# Editing a minibinder against an ATP synthase subunit

A loop proline, with a glutamate as its next neighbor, sat at the edge of this binding site, beside strands rich in methionine, leucine and isoleucine. The target was the N-terminal-domain-containing ATP synthase F1 delta/epsilon subunit protein from unclassified Candidatus Omnitrophota, and the binder was a helical protein of 73 residues. Every structure and binding effect described here came from computation, not measurement.

Target sequence: MAEYRPTFKIAIMTPEALLYQNEVESVFITGDLGEYELMPYHYPVLGILAQGNIIINWREVVPVKFGILKFFANDCIILVEELERIRAKKEKKEVDIVIDEDSKV

Starting binder: METEEESSSEEQAEYLRFLIEDLMEDLRSSPGLRELLEAVEGKGPDSKEQRLLRKLLRLVMKLERVIQRWREA

Structure prediction before any mutation:
Amino acid sequence: MAEYRPTFKIAIMTPEALLYQNEVESVFITGDLGEYELMPYHYPVLGILAQGNIIINWREVVPVKFGILKFFANDCIILVEELERIRAKKEKKEVDIVIDEDSKV
Amino acid sequence: METEEESSSEEQAEYLRFLIEDLMEDLRSSPGLRELLEAVEGKGPDSKEQRLLRKLLRLVMKLERVIQRWREA
């Protein structure tokens, strides 16, 4: 096998905004409905995301309360209902500015 | 009338519309949605399946309203 690392496209969105767009090597879904991993050339999936996490490239974690995932033809679309807990926290108090971009110690 | 708008923002908005419409078409015809509907048939109102269905229907109705606003604009 070559050193080529295949990718697939991902878009994460709400009804009002496109939140994330990239080409990735893997997306791992965790939560109350089970766990599964999407990789390039995975068979088609249309499913519900319950409370859990989206783990992108085994590194970036996107928490989800509820959403819909579609994977087809190396294209992954995830619609989230909006992270209500995070949004409410942002509106009610100072944003976790210390965490937004450079939260590592 | 929309001549000088930020093209990247408008491009993202149009892409978002496309994604939502594509997803909705799949949901309406999808075995996954049919499976959820069948799983909740005969279940009580507080079942896990009923809660998931209500959340799904709420989200679908929100998407329908968003699509309708785009058509009217």

The binder began with helices 1 and 3 against the target's P15 and the hydrophobic surface around M13, I68 and L79. Binder D22 and D26 formed salt bridges with target K70. A script chose the edits, all in the binder, and each design was compared with the baseline, the best design up to that point.

1. L19F with K62M was strongly disfavored by the calculation. Binder L19, in helix 1, had rested on target M13 and I77, while K62, in helix 3, had lain against target P15 and paired with E16. Methionine cannot form that salt bridge, but no reliable pose emerged to show which edit mattered.

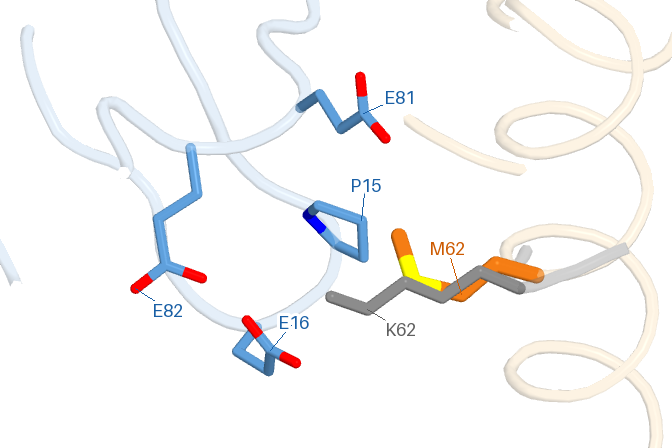
K62M overlaid on the baseline pose near target P15, E16 and E81, with the old side chain gray, the new one orange and target residues blue. Throughout, dashed lines are the polar contacts of just the one model drawn; the discussion ignores those that don't recur across predictions.

2. The calculation strongly disfavored L19F, K48Q and R58H. In helix 3, K48 had only grazed target D32 and L33, and R58 had grazed target E81. With those contacts so light, the bulky ring at 19 was a plausible suspect, though the complex was too uncertain to confirm it.

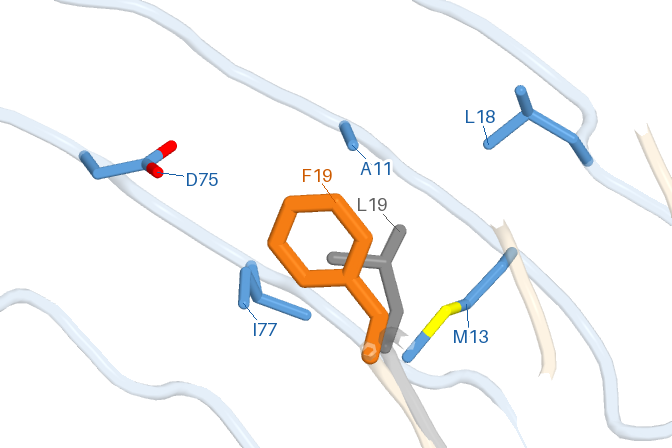
L19F overlaid on the baseline pose near target A11, M13, L18 and I77.

3. K55Y and V66I together were heavily disfavored. These helix 3 positions had packed against target F66 and P15, respectively. Both edits added bulk and one removed a charge, but the new side chains could not be placed with confidence.

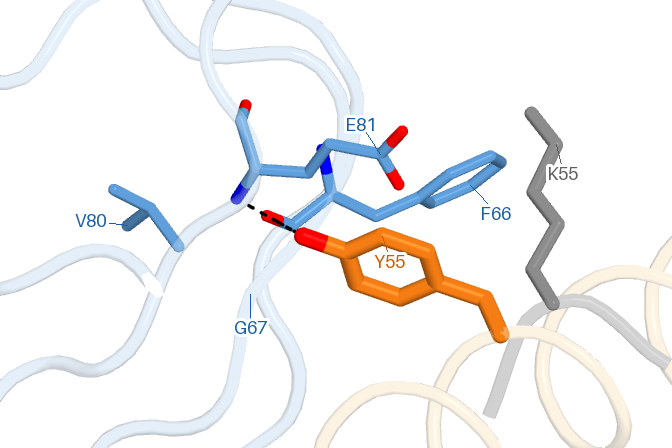
K55Y beside target F66, V80 and E81.

4. L27I, K55H and K62R were disfavored as a set. Binder L27, in helix 1, had covered target L46 and I68, and isoleucine branches closer to the backbone. K55H shortened the side chain facing target F66, while K62R kept the charge facing E16. With no dependable pose, the cause stayed open.

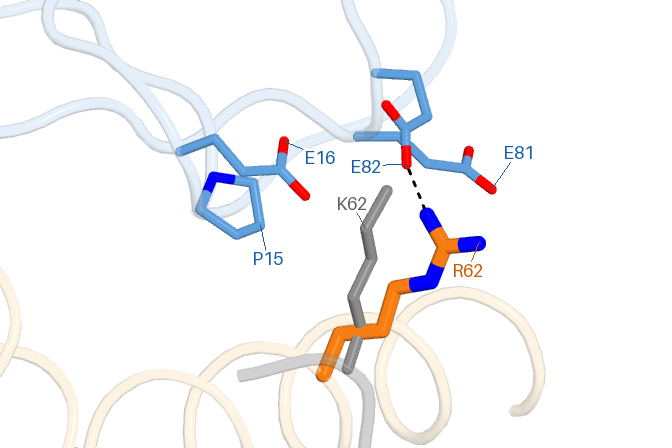
K62R beside target P15, E16 and E81.

5. The combination of Y15I, D26Q, K55W and R58K was strongly disfavored. It removed the helix 1 ring that had touched target L18 and Q21, neutralized a partner of target K70, and put a large ring at the position facing target F66. Any of these could have contributed, and the binder's placement was uncertain.

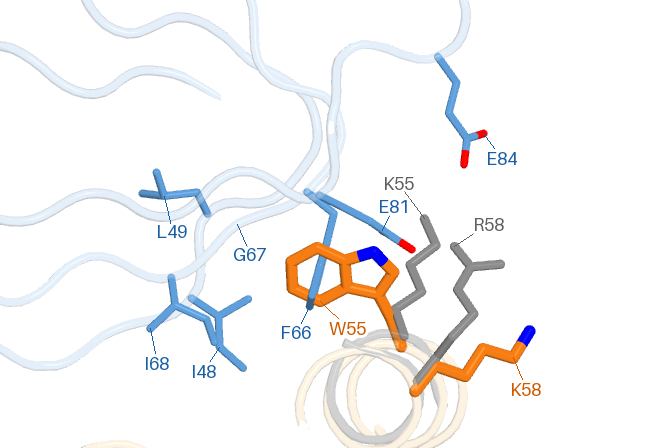
K55W and R58K overlaid on the baseline pose near target F66, I68, E81 and E84.

6. I20F, D26Q and R58K were also disfavored by a wide margin. Binder I20, in helix 1, had sat against target M13 and P15, where phenylalanine may have been too large. Glutamine at 26 again ruled out a salt bridge to target K70. No trustworthy structure separated these possibilities.

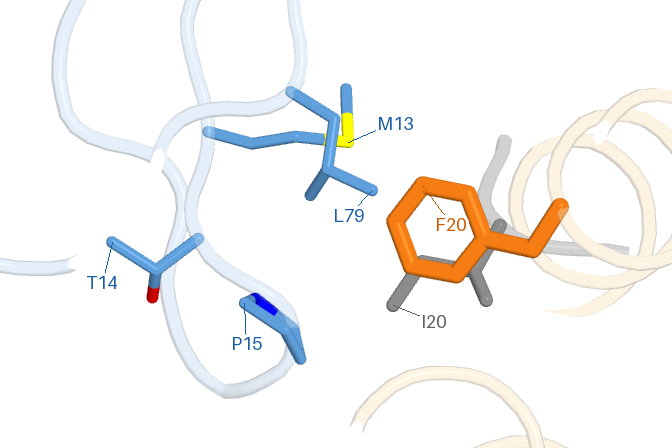
I20F beside target M13, P15 and L79.

7. The calculation strongly disfavored Y15N, L19K and R58G, and did not settle on a pose. The first two edits put polar groups where the binder had met target L18, M13 and I77, and burying a lysine is usually costly. Glycine may also have loosened helix 3.

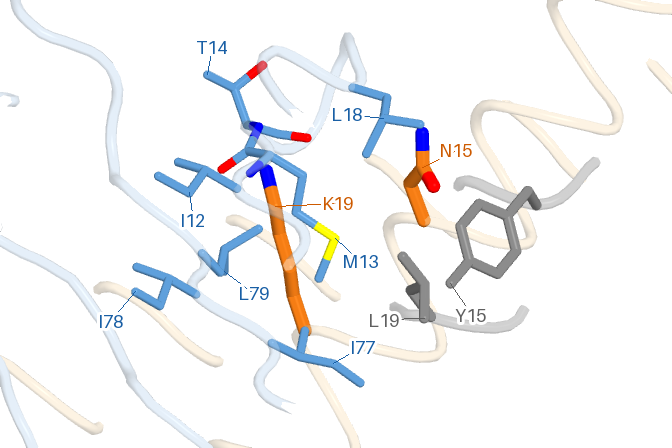
L19K and Y15N overlaid on the baseline pose near target M13, L18 and I77.

8. I20N, R28A and R58A were disfavored. Neither arginine had engaged the target much, whereas I20 had packed on target M13 and P15. Polar asparagine probably suited that surface poorly, although the docking was too doubtful to tell.

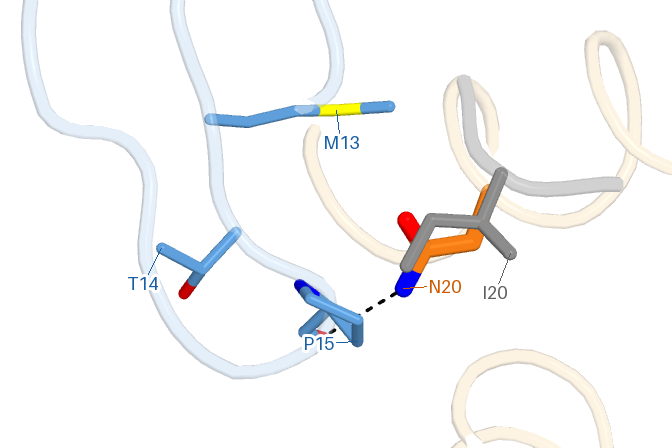
I20N beside target M13, T14 and P15.

9. L19F, L52F, L56E and R58K made a strongly disfavored design. In helix 3, L52 had contacted target L33, and L56 had contacted target I68. The edits introduced two rings and an acid at hydrophobic contacts, and no credible pose remained.

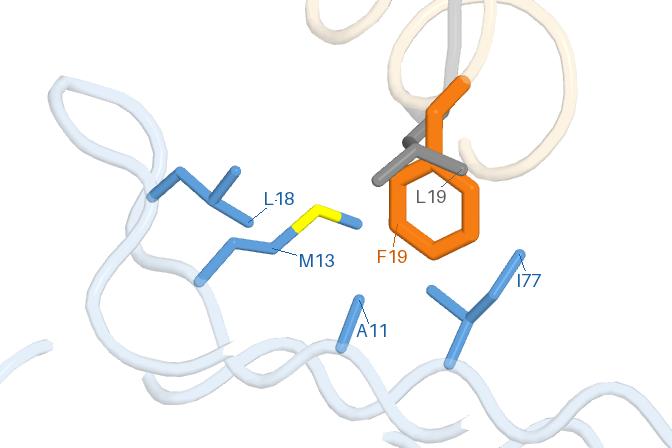
L19F overlaid on the baseline pose near target A11, M13, L18 and I77.

10. L19V with G32R was favored by the calculation and became the baseline. Valine kept the contacts with target M13 and I77, suggesting that a compact hydrophobic group was enough. In helix 2, G32 had made no lasting contact, but arginine reached target L33. Binder L52 also gained a contact with target D32. Neither edit was tested alone.

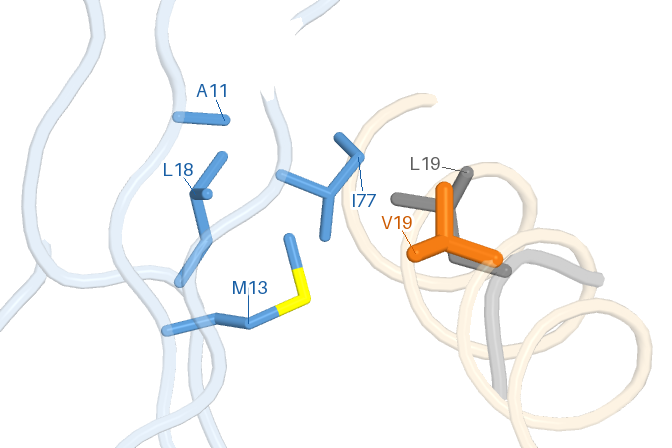
L19V beside target A11, M13, L18 and I77.

11. Y15V with L63R was heavily disfavored. Binder Y15 touched the target only lightly in this baseline, while L63, in helix 3, packed on target P15 and L79. A charge in that nonpolar spot seemed the likelier problem, but there was no firm pose to check.

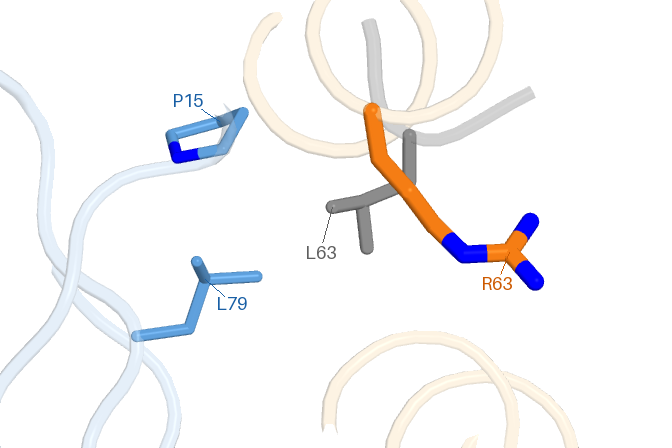
L63R beside target P15 and L79.

12. The calculation favored L16V, K55R, L59M and K62R, and all were carried forward. In helix 1, V16 kept target M13 and exchanged E16 and A17 for L18. In helix 3, M59 shifted from target F66 and I68 to P15, L79 and E81. R55 stayed on target F66 and added a salt bridge to E81. Where K62 had only packed on target P15 in this baseline, R62 also paired with E16 and hydrogen-bonded to the backbone of E81. Binder L52 lost its contact with target D32. Arginine's reach plausibly helped, yet K62R had also been part of disfavored design 4, so the credit belonged to the set.

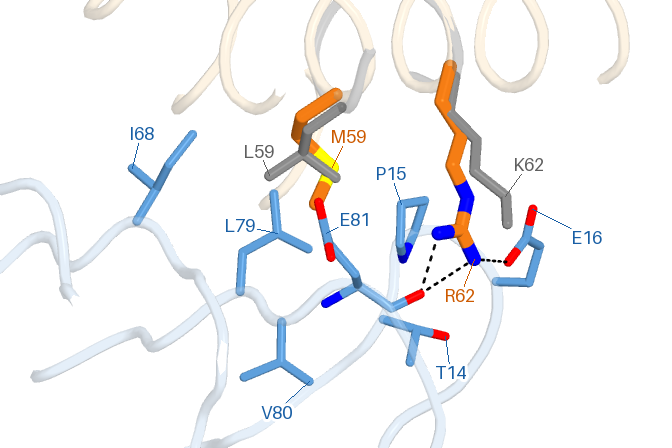
L59M and K62R beside target P15, E16, L79 and E81.

13. Y15F, R32M and R69H were favored and formed the next baseline. F15 held the same target residues as tyrosine, A11 and L18. R32 had by now formed a salt bridge with target D32 and a hydrogen bond to the L46 backbone. Methionine traded these for packing on target L46, G47 and I48, a surface that seemed to suit a flexible nonpolar chain. H69, in helix 3, gave up a faint contact with target E16, and binder L52 picked up target L33.

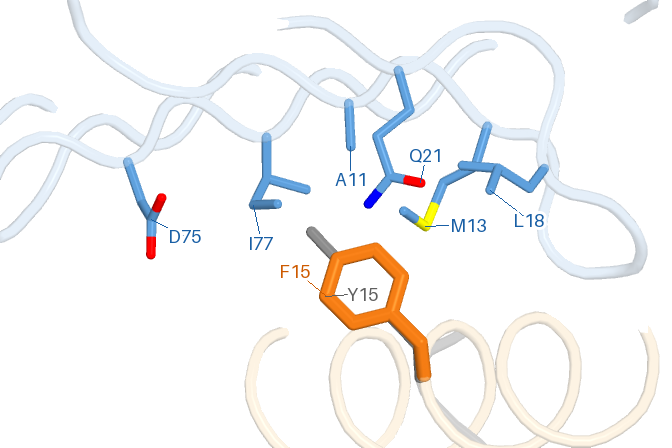
Y15F beside target A11, M13, L18 and I77.

14. R58M, M59I and R62Q were strongly disfavored. R58 had formed a salt bridge with target E81 in this baseline, but methionine made no stable contact. I59 touched target F66 in place of P15, L79, V80 and E81. Q62 lost the arginine's grip on target P15 and E16 and only brushed E81. Binder L56 and V66 shed contacts too, so the loss of both charges and the methionine probably unsettled helix 3.

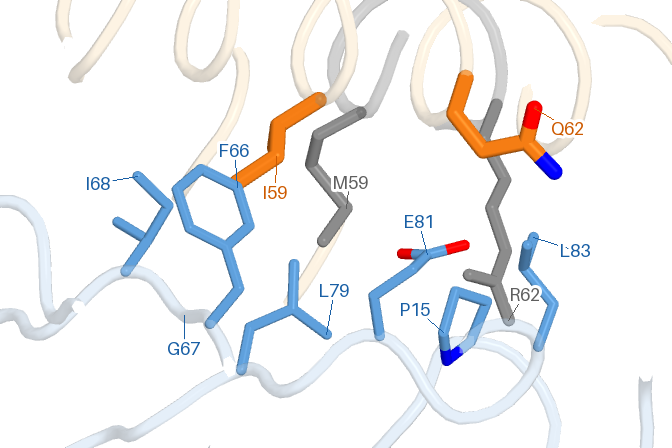
M59I and R62Q beside target P15, F66, L79 and E81.

15. The calculation strongly disfavored I20L with S30D. L20 kept target P15 and L79 and added M13, while loop residue 30 went from grazing target L46 to packing on it. Binder L52 lost target L33. An acid against leucine may have been costly, but the contacts did not explain so large a drop.

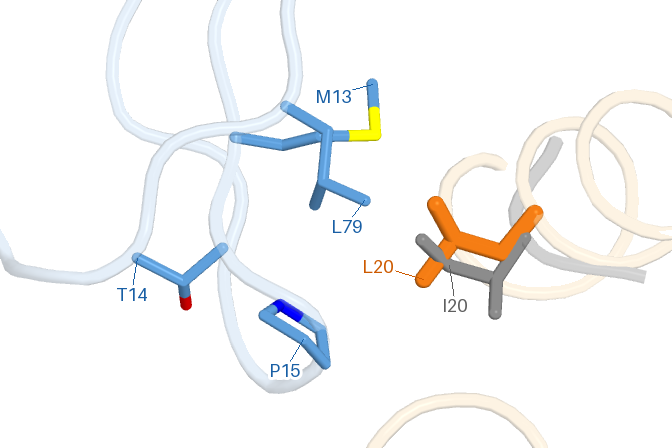
I20L beside target M13, P15 and L79.

16. Q12K with R62F was disfavored by a large margin. Position 12, in helix 1, stayed on target L18. F62 still lay on target P15 but could make neither the E16 salt bridge nor the E81 backbone hydrogen bond, the likeliest cost. Nearby, binder M59 moved from target P15 to I68, and binder V16 gained P15.

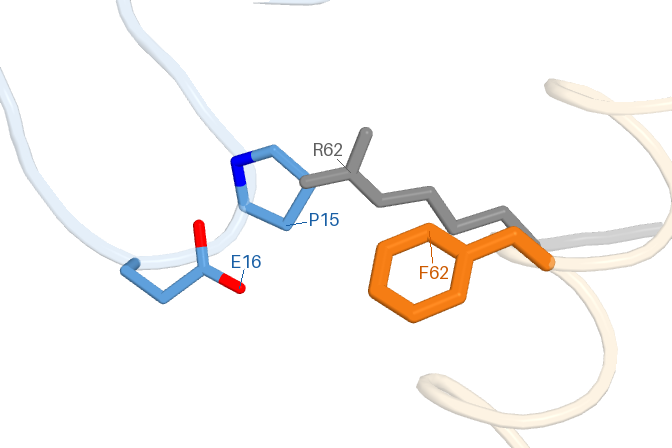
R62F beside target P15 and E16, with the old binder overlaid on the new pose.

17. M1R, Q12M, L23V and R58W were disfavored. At the binder's N-terminus, R1 lost methionine's contact with target L19, while M12 kept target L18. In helix 1, L23 had packed on target I68, K70 and L79, which the shorter valine scarcely reached. W58 gave up the salt bridge to target E81 with nothing in return.

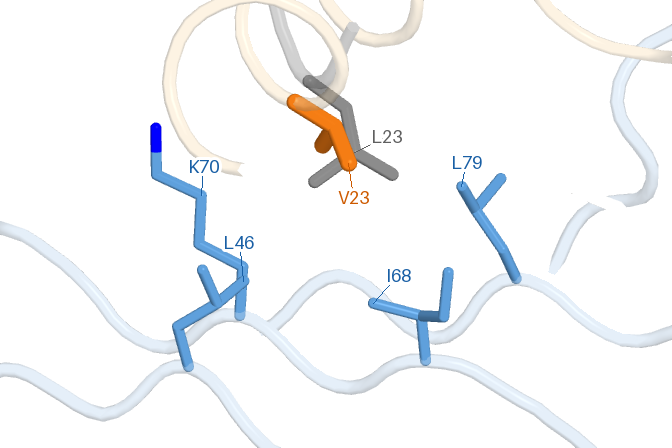
L23V beside target I68, K70 and L79.

18. F15Y with M32E was strongly disfavored. Tyrosine kept target L18 but lost A11. Glutamate only skimmed target L46, where methionine had spanned L46 to I48, and binder R62 lost its hydrogen bond to the target backbone. Since earlier baselines had carried Y15, the acid was the stronger suspect, perhaps repelled by target D32.

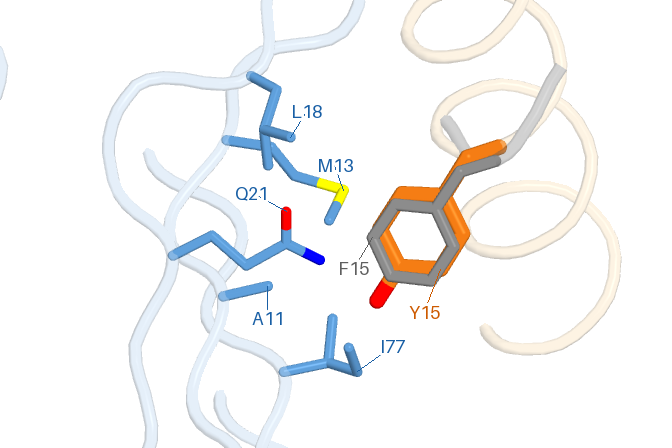
F15Y beside target A11, M13, L18 and I77.

Design 13 was the best overall, strongly favored over the start and with a confidently predicted interface. It differed from the start by Y15F, L16V, L19V, G32M, K55R, L59M, K62R and R69H.

Final binder: METEEESSSEEQAEFVRFVIEDLMEDLRSSPMLRELLEAVEGKGPDSKEQRLLRRLLRMVMRLERVIQHWREA

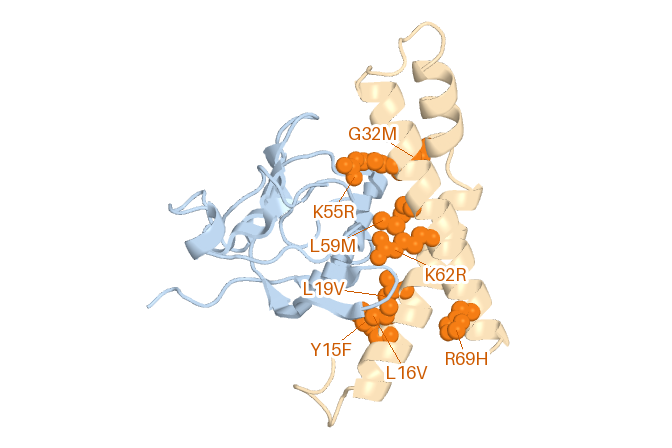
The final complex, with the target pale blue, the binder pale orange and side chains changed from the start as orange spheres.

The predictions favored a hydrophobic center with charged partners around it, though edits always came in groups, so single-position preferences remain inferences. On helix 1, that meant a ring at 15 for target A11 and L18, compact valines at 16 and 19 for target M13, and I20 and L23 for target L79, with D22 and D26 facing target K70. Methionine at binder 32 covered target L46 to I48. On helix 3, M59, L63 and V66 surrounded target P15, L52 and L56 met target F66, and arginines at 55, 58 and 62 engaged target E81 and E16.

The calculation disfavored designs with phenylalanine at 19 or 20, polar or charged groups at 19, 20, 56 or 63, a shorter side chain at 23, or an acid at 30 or 32. It also disfavored every design that removed the charge from binder position 26, 55, 58 or 62.